# Fitting a nanobody to a methionine-rich site on PCu(A)C

Methionines, other nonpolar side chains, charged groups and strand backbone lie close together at this site on PCu(A)C, a copper chaperone from Sulfuriflexus. The chemical problem for a binder was to cover that mixed surface without leaving polar groups stranded.

Target sequence: MNRPFIFLALLANLLFSPLSRASELSIEDAWIREAPPVSKVQAAYMLIHNRSSDDIAITSASSPLFTRIEFHRTEMTNGLMRMLQEDTLTIPAKGEKHLQPDGTHMMLFNPQRPLKAGDKVPVTLRLGEHGNFAFEVTVKKAGDEAHHPHQHH

Starting nanobody: QVQLQESGGGLVQAGGSLRLSCAASGRTFDINALGWFRQAPGKEREFVATVITVLDLTVYADFVKGRFTLSRDNAKNMVYLQMNSLKPEDTAVYYCGANGFGESVNDPRGFDYWGQGTQVTVSS

Folding the sequences together gives this model.
């Protein structure tokens, strides 16, 4: 008798557990661009979906394989192009954010060891009050789409 | 410190082609933007083409109009400028330039490292 009640209580707790907004994120086409072994920074690209009815703010990102991760934006102002750090990356409710070279991208600093194509990198996104979201990113040689030259007018 | 050495300049007739090379050495891992600028006599140095190294994203000046292509060989720390359909107005000293993070990638005033330049002369 006590074991059936224990199983029902565990099922009830699982059923009543609040859904984390982290489970409403999904990551598509994530990759880290392979860099020469002496490089102190690498870029990552991905498509981030938010299936929730709330905006989700990513306040930081981390990986045990890098000393820090930052979000940067490429921006053209008055004919001049700069890369600017973003403190917070907001994914709109029921929307998406595409991280790409000529827009927002993830910058990964000071790899703990040289990373080559095929290596797997764990990444954790901090979502403030919405908890954390963890995923895995593969290091790849630059793809055809990522290498297309861009002209800015 | 970053050292830059250009080569490949010369005299060419209008409609011709040249390929410029830039070898980068020293502390190259701190480079944000790397590429090409030019300066004609009596004019200010102007942006031609740069790459944002970490992104492998190339930016061209409007006047390039697909005539020039910037490429890299990361293993050799080389950047190249293939110049096709050259015009007399392309005559200039071409400089390889590099800067660090936080600067504009297409404003020569934000570049800290320069090569000595290579002359390109396009005759009509």
């Amino acid at each position: 008798m006590n074991r059936p009640f224990i199983f029902l209580a565990l099922l009830a707790n699982l059923l009543f557990s609040p859904l984390s907004r982290a489970s409403e994120l999904s990551i598509e086409d994530a990759w880290i661009r392979e860099a020469p072994p002496v490089s102190k920074v690498q870029a990552a690209y991905m498509l981030i979906h938010n299936r929730s009815s709330d905006d989700i703010a990513i306040t930081s990102a981390s990986s045990p394989l890098f000393t820090r991760i930052e979000f940067h934006r490429t921006e053209m102002t008055n004919g001049l192009m700069r890369m600017l750090q973003e403190d917070t990356l907001t994914i709109p409710a029921k929307g998406e954010k595409h991280l790409q070279p000529d827009g927002t991208h993830m910058m990964l600093f000071n790899p703990q060891r040289p990373l080559k194509a095929g290596d797997k990198v764990p990444v954790t996104l901090r979502l403030g009050e919405h908890g954390n979201f963890a995923f895995e990113v593969t290091v790849k040689k630059a793809g055809d789409e990522a290498h297309h030259p861009h002209q800015h007018h | 410190q970053v050292q830059l050495q250009e080569s490949g300049g010369g005299l060419v007739q209008a409609g011709g082609s040249l390929r410029l090379s830039c070898a980068a050495s020293g502390r190259t891992f701190d480079i944000n933007a790397l590429g090409w600028f030019r300066q004609a006599p009596g004019k200010e140095r102007e942006f031609v083409a740069t790459v944002i190294t970490v992104l492998d994203l190339t930016v061209y000046a409007d006047f390039v109009k697909g005539r020039f292509t910037l490429s890299r060989d990361n293993a050799k720390n080389m950047v190249y400028l293939q110049m096709n359909s050259l015009k007399p107005e392309d005559t200039a000293v071409y400089y390889c330039g590099a800067n660090g993070f936080g600067e504009s990638v297409n404003d020569p005033r934000g570049f800290d490292y320069w090569g000595q330049g290579t002359q390109v002369t396009v005759s009509s």

All structures and effects described here came from computation, not experiment. Each trial mutated the best design so far, the incumbent, and was compared with it. Numbering is sequential along each chain rather than by an antibody scheme. Residues belong to the nanobody unless marked as the target's.

## Trial 1

The first variant was R27→L + L55→V + E103→D. In CDR2, L55 lay against target Y45, M83, P101 and H105; R27 had no stable contact, and E103 grazed target M81 and R82. The ranking was essentially unchanged, so the starting design stayed. V55 kept its partners except target M83, suggesting that a smaller nonpolar residue was tolerable.

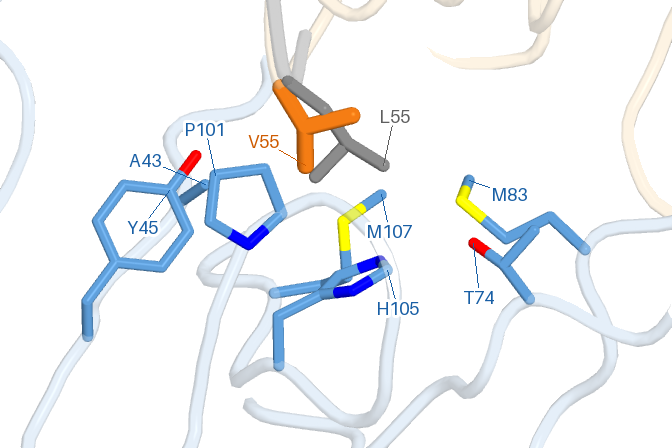
L55→V near target Y45, M83, P101 and H105, with the old side chain gray, the new one orange and target residues blue. Each close-up shows one of several predicted models, with close polar atoms joined by dashes; the text follows the consensus of the predictions, so the two can differ.

## Trial 2

N32→Q lengthened a CDR1 amide that only brushed target M83. The predicted effect was positive, and the variant became the incumbent. Q32 packed against that methionine, probably because its extra methylene supplied the reach.

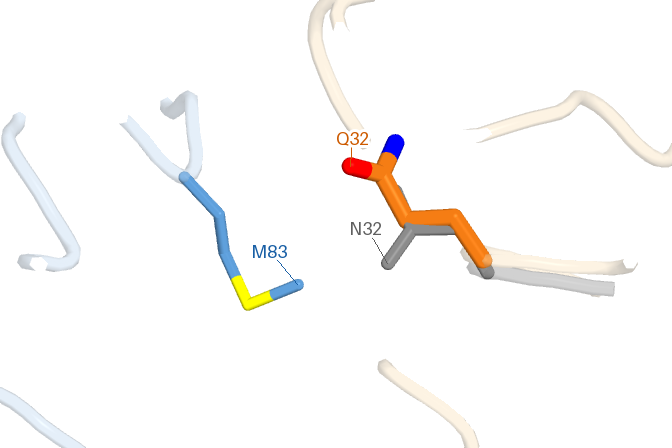
N32→Q beside target M83.

## Trial 3

Next came F29→Y + L34→V + V59→D + S104→T. F29 rested on target K40, V59 on target M81, and S104 hydrogen-bonded to that methionine's backbone; L34 had no lasting contact. The set was expected to enhance affinity and was carried forward. Y29 and D59 kept the same partners, while T104 traded the hydrogen bond for packing on target L80. L57 also gained target T74, and N106 packed on target M81. Broader packing may have helped, but no mutation could be credited alone.

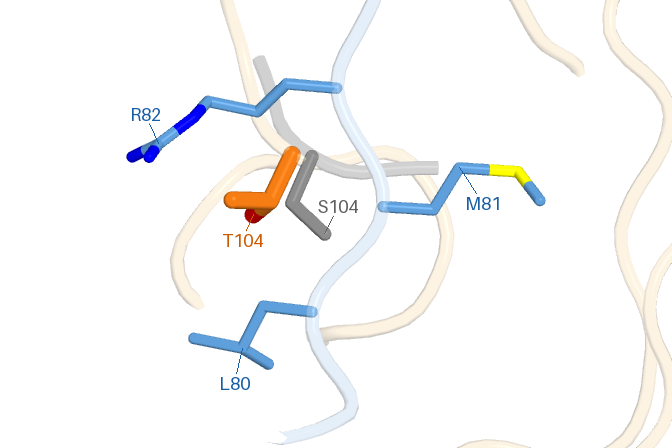
S104→T with target L80, M81 and R82.

## Trial 4

G100→L + D107→I + G110→T altered CDR3, where D107 packed on target L80 and neither glycine made steady contact. This variant ranked higher and replaced the incumbent. The new side chains hardly met the target, with only I107 grazing it. However, I52 and L57 gained target M81, and D59 reached target M76, while V54 lost target A43 and L55 lost target M83 and P101. The benefit may have been indirect, since replacing glycines can restrict a loop's shape.

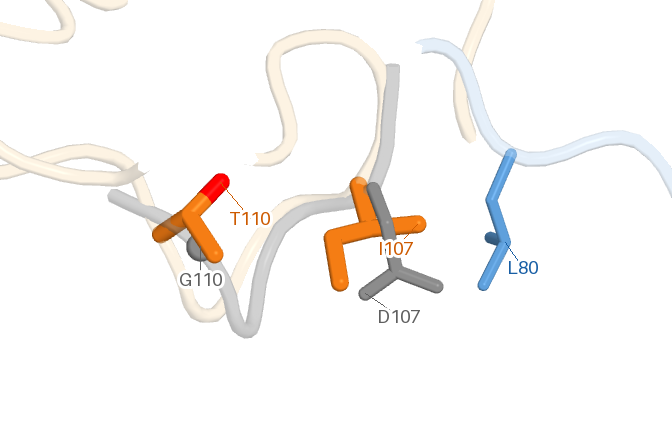
D107→I + G110→T near target L80.

## Trial 5

N106→E replaced a CDR3 amide that hydrogen-bonded to the backbone of target G79 and M81 and packed on target L80 and M81. The predicted effect was strongly negative. E106 kept the packing, but those bonds disappeared, as did the backbone bond between V105 and target M81. Glutamate is longer and cannot donate hydrogen bonds, which probably disrupted this pairing.

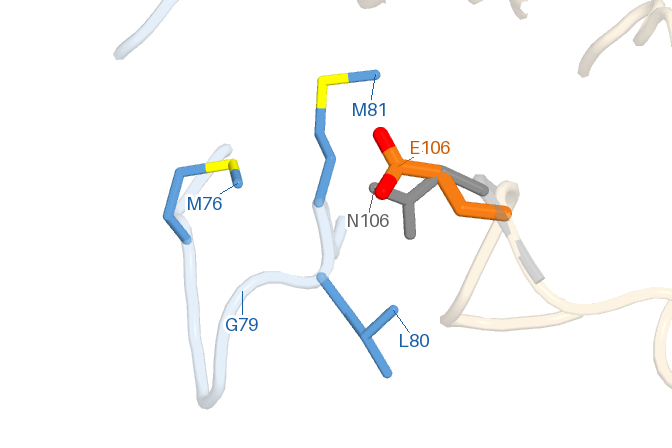
N106→E with target G79, L80 and M81.

## Trial 6

I52→L + V54→A + D59→N changed CDR2. I52 touched target M81 and M83, V54 target V41, Q42 and M107, and D59 target M76 and M81. The variant ranked lower. L52 retained only target M83, A54 only target V41, and N59 only target M81, so thinner packing was the likely cost.

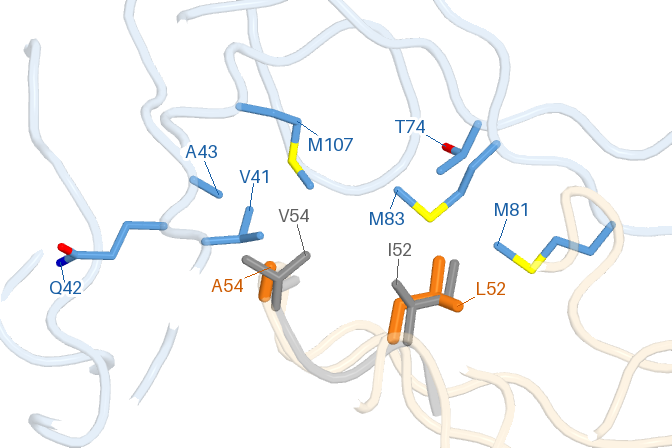
V54→A + I52→L near target V41, Q42, M81, M83 and M107.

## Trial 7

Y29→D + D56→G + N106→G replaced the ring on target K40, the salt bridge to target R33, and the amide bonded to the target backbone. The design ranked far lower, and no reliable bound arrangement emerged. Losing N106 was a plausible cause given trial 5, though the mutations could not be separated.

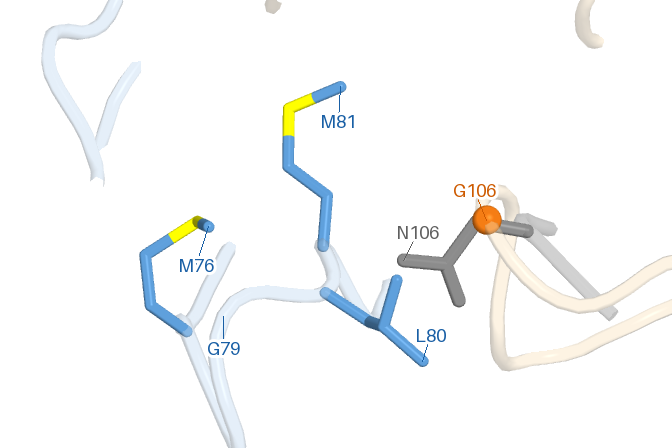
N106→G near target G79, L80 and M81.

## Trial 8

V54→F put an aromatic ring where valine met target V41, Q42 and M107. It was expected to reduce affinity. F54 gained target M83 but lost target Q42, suggesting that the ring fitted this space less well than a compact side chain.

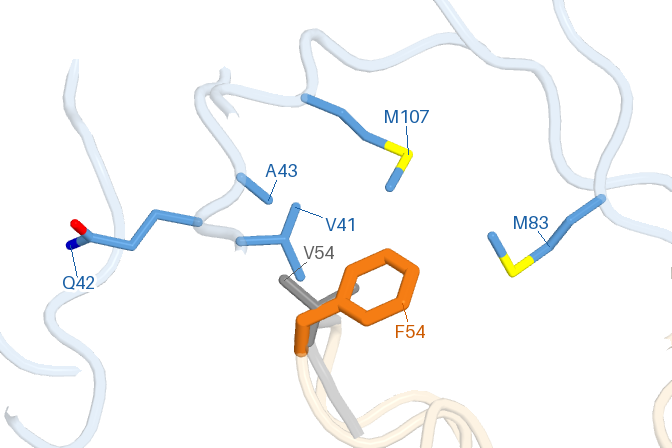
V54→F among target V41, Q42, M83 and M107.

## Trial 9

D56→L removed the carboxylate that formed a salt bridge with target R33. The predicted effect was neutral, and D56 was retained. L56 still packed on the arginine, Y29 gained target V38, and framework R72 no longer sat near the like charge of target R33. These changes may have offset the lost bridge.

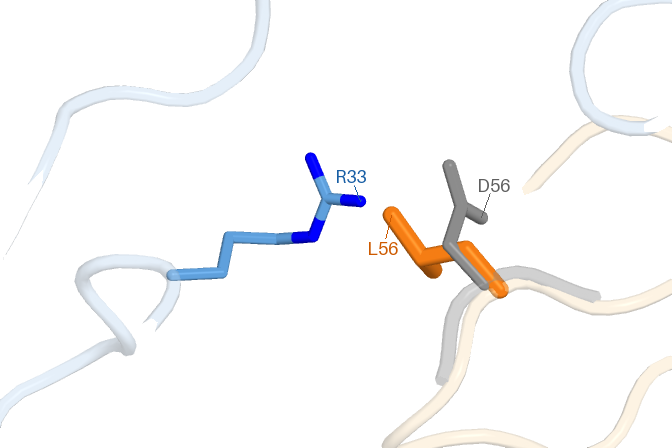
D56→L beside target R33.

## Trial 10

L55→D introduced a charge where leucine lay against target Y45 and H105. The variant was expected to reduce affinity sharply. D55 only skimmed target R33, Y45 and P101. Lost nonpolar packing and the cost of stripping water from a carboxylate probably outweighed gains elsewhere, including a salt bridge from D30 to target K40.

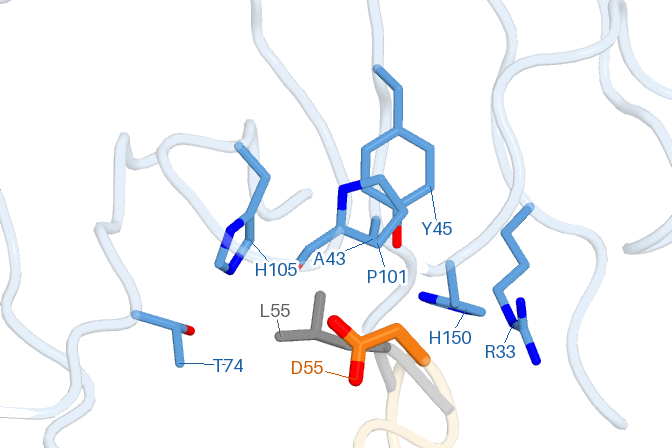
L55→D with target R33, Y45, P101 and H105.

## Trial 11

In I52→V + L57→M + D59→S + V105→I, all the original residues touched target M81. I52 also met target M83, L57 target T74, P101 and D102, and D59 target M76. The combination ranked much lower. V52 and M57 lost target M81, M57 also lost target P101, and S59 lost target M76. I105 kept the backbone bond and added target M83, apparently too little to compensate.

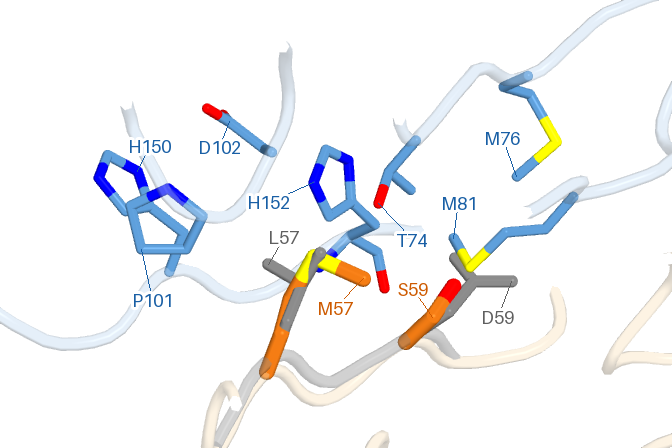
L57→M + D59→S near target T74, M76, M81, P101 and D102.

## Trial 12

L57→K placed a positive charge where leucine spanned target T74, M81, P101 and D102. A large negative effect was predicted. K57 formed a salt bridge with target D102 but lost target T74 and P101, while D59 lost target M76. Leucine's packing seemed to be worth more than the ion pair.

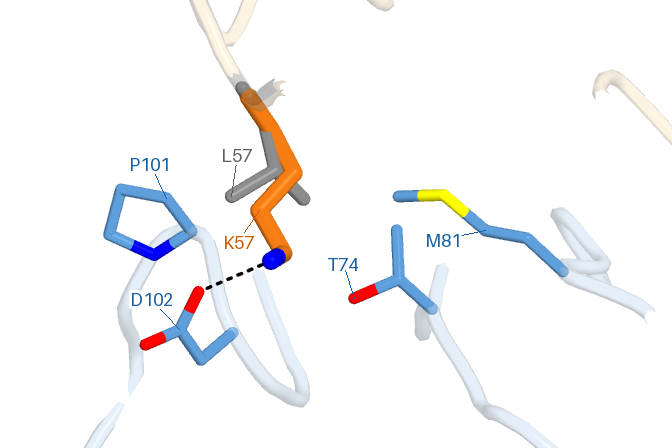
L57→K with target T74, M81, P101 and D102.

## Trial 13

This trial combined Y29→L + E103→R + T104→L + V105→L. Y29 touched target K40, T104 target L80 and R82, and V105 target M81. In the incumbent, E103 formed a salt bridge with target R82, a backbone bond with target M83 and packing with target L84. The predicted effect was negative. R103 kept only the backbone bond, L104 lost target L80, L29 shifted to target V38, and L105 added target M83. Charge reversal beside target R82 may have contributed.

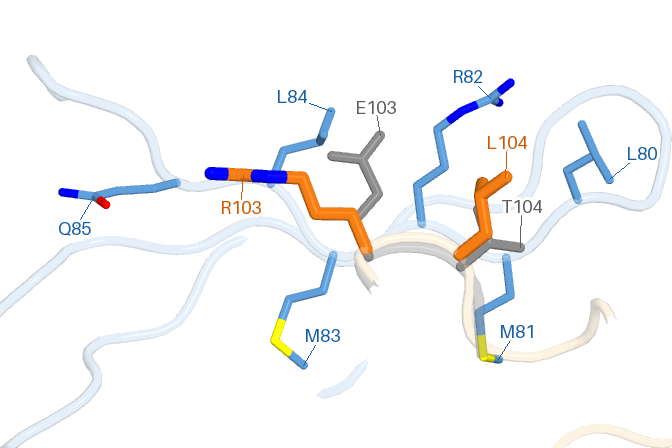
E103→R + T104→L along target L80, R82, M83 and L84.

## Trial 14

L55→P substituted proline for the leucine on target Y45 and H105. It ranked below the incumbent. P55 kept both partners and added target P101, so the contacts did not explain the decline; proline may have strained the loop.

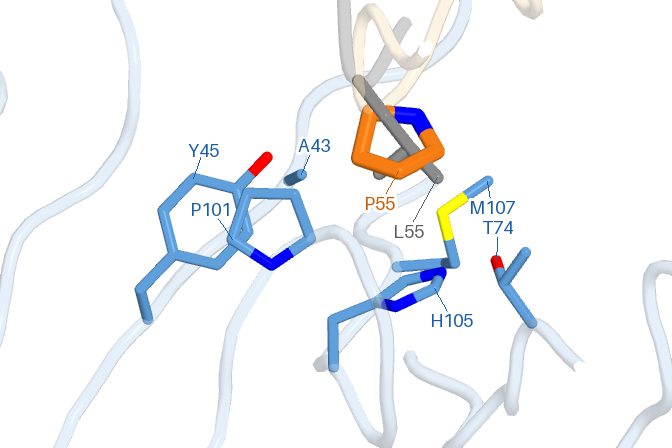
L55→P near target Y45, P101 and H105.

## Trial 15

T50→N + L55→F + L57→V + V105→L changed the leucines on target Y45 and T74, respectively, along with T50, which grazed target M81, and V105, which packed on it. The predicted effect was severely negative. The complex could not be modelled with confidence, leaving the cause unresolved.

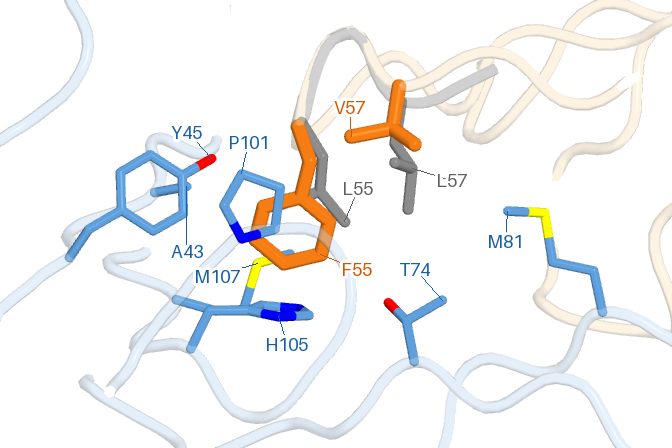
L55→F + L57→V laid onto the incumbent's pose, near target Y45, T74, M81 and H105.

## Trial 16

V54→T + L55→F + I107→M altered the valine on target V41, Q42 and M107, the leucine on target Y45 and H105, and an isoleucine brushing target L80. A steep reduction in affinity was expected. T54 exchanged target V41 for A43, and F55 exchanged target Y45 for P101. The new methionine packed on target L80, but a poorer CDR2 fit probably dominated.

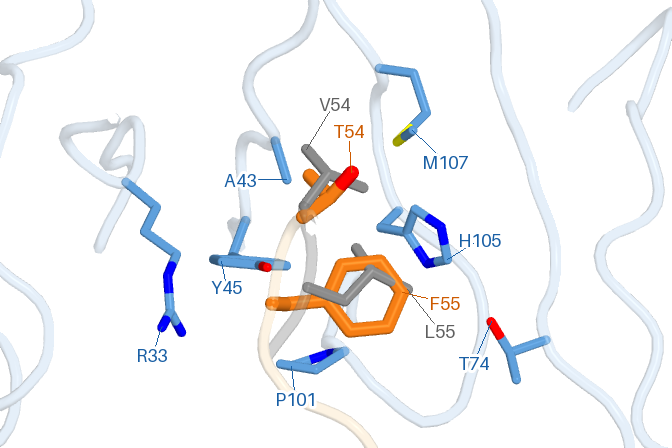
L55→F + V54→T with target A43, Y45, P101, H105 and M107.

## Trial 17

L57→F + D59→S + T104→E replaced residues whose partners included target T74, M76 and L80, respectively. The variant ranked far lower. Each of those contacts vanished, although E104 formed a salt bridge with target R82. As in trial 12, a new ion pair apparently failed to repay lost packing.

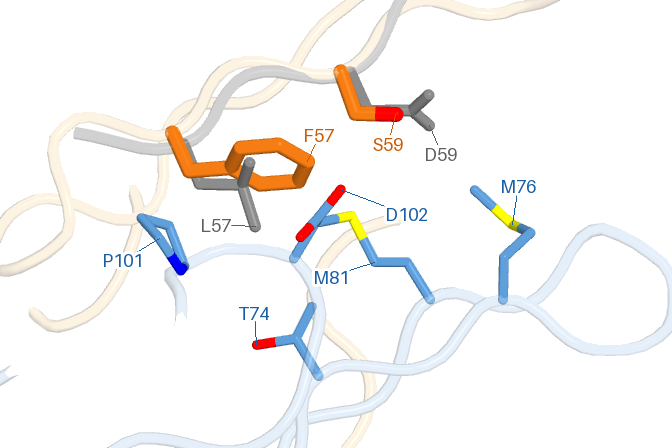
L57→F + D59→S beside target T74, M76, M81 and P101.

## What the target wants

The best design was that of trial 4, carrying F29→Y + N32→Q + L34→V + V59→D + G100→L + S104→T + D107→I + G110→T. It ranked far above the start, with a confidently predicted interface.

Final nanobody: QVQLQESGGGLVQAGGSLRLSCAASGRTYDIQAVGWFRQAPGKEREFVATVITVLDLTDYADFVKGRFTLSRDNAKNMVYLQMNSLKPEDTAVYYCGANLFGETVNIPRTFDYWGQGTQVTVSS

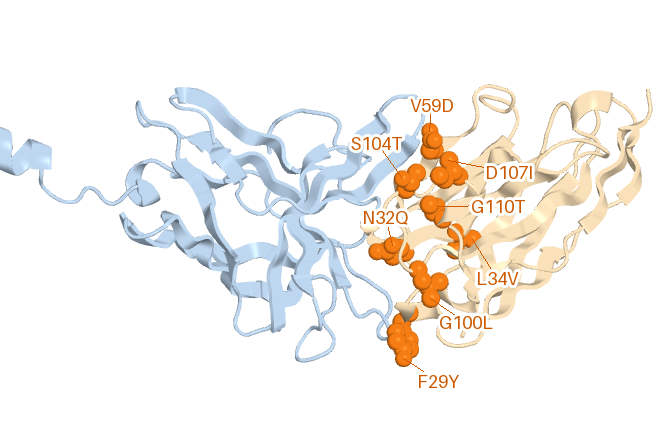
The final complex, with the target pale blue, the nanobody pale orange and side chains differing from the start as orange spheres.

The predictions favored aliphatic side chains of moderate size in CDR2: V54 against target V41, Q42 and M107, L55 against target Y45 and H105, and L57 across target T74, M81, P101 and D102. I52 and D59 completed the cover of the target's methionines, though neither was tested alone. Glutamine was preferred to asparagine at 32, although its packing on target M83 was not evident in the final model.

In CDR3, the models favored pairing with the target's G79–M83 stretch, through the short amide of N106 and the backbones of V105 and E103. E103 also complemented the charge of target R82, while T104 packed on target L80 and R82.

The predictions argued against a ring at 54, aspartate or proline at 55, lysine at 57 and glutamate at 106. The salt bridge at 56 appeared replaceable, and new salt bridges never rescued a design that had given up close packing.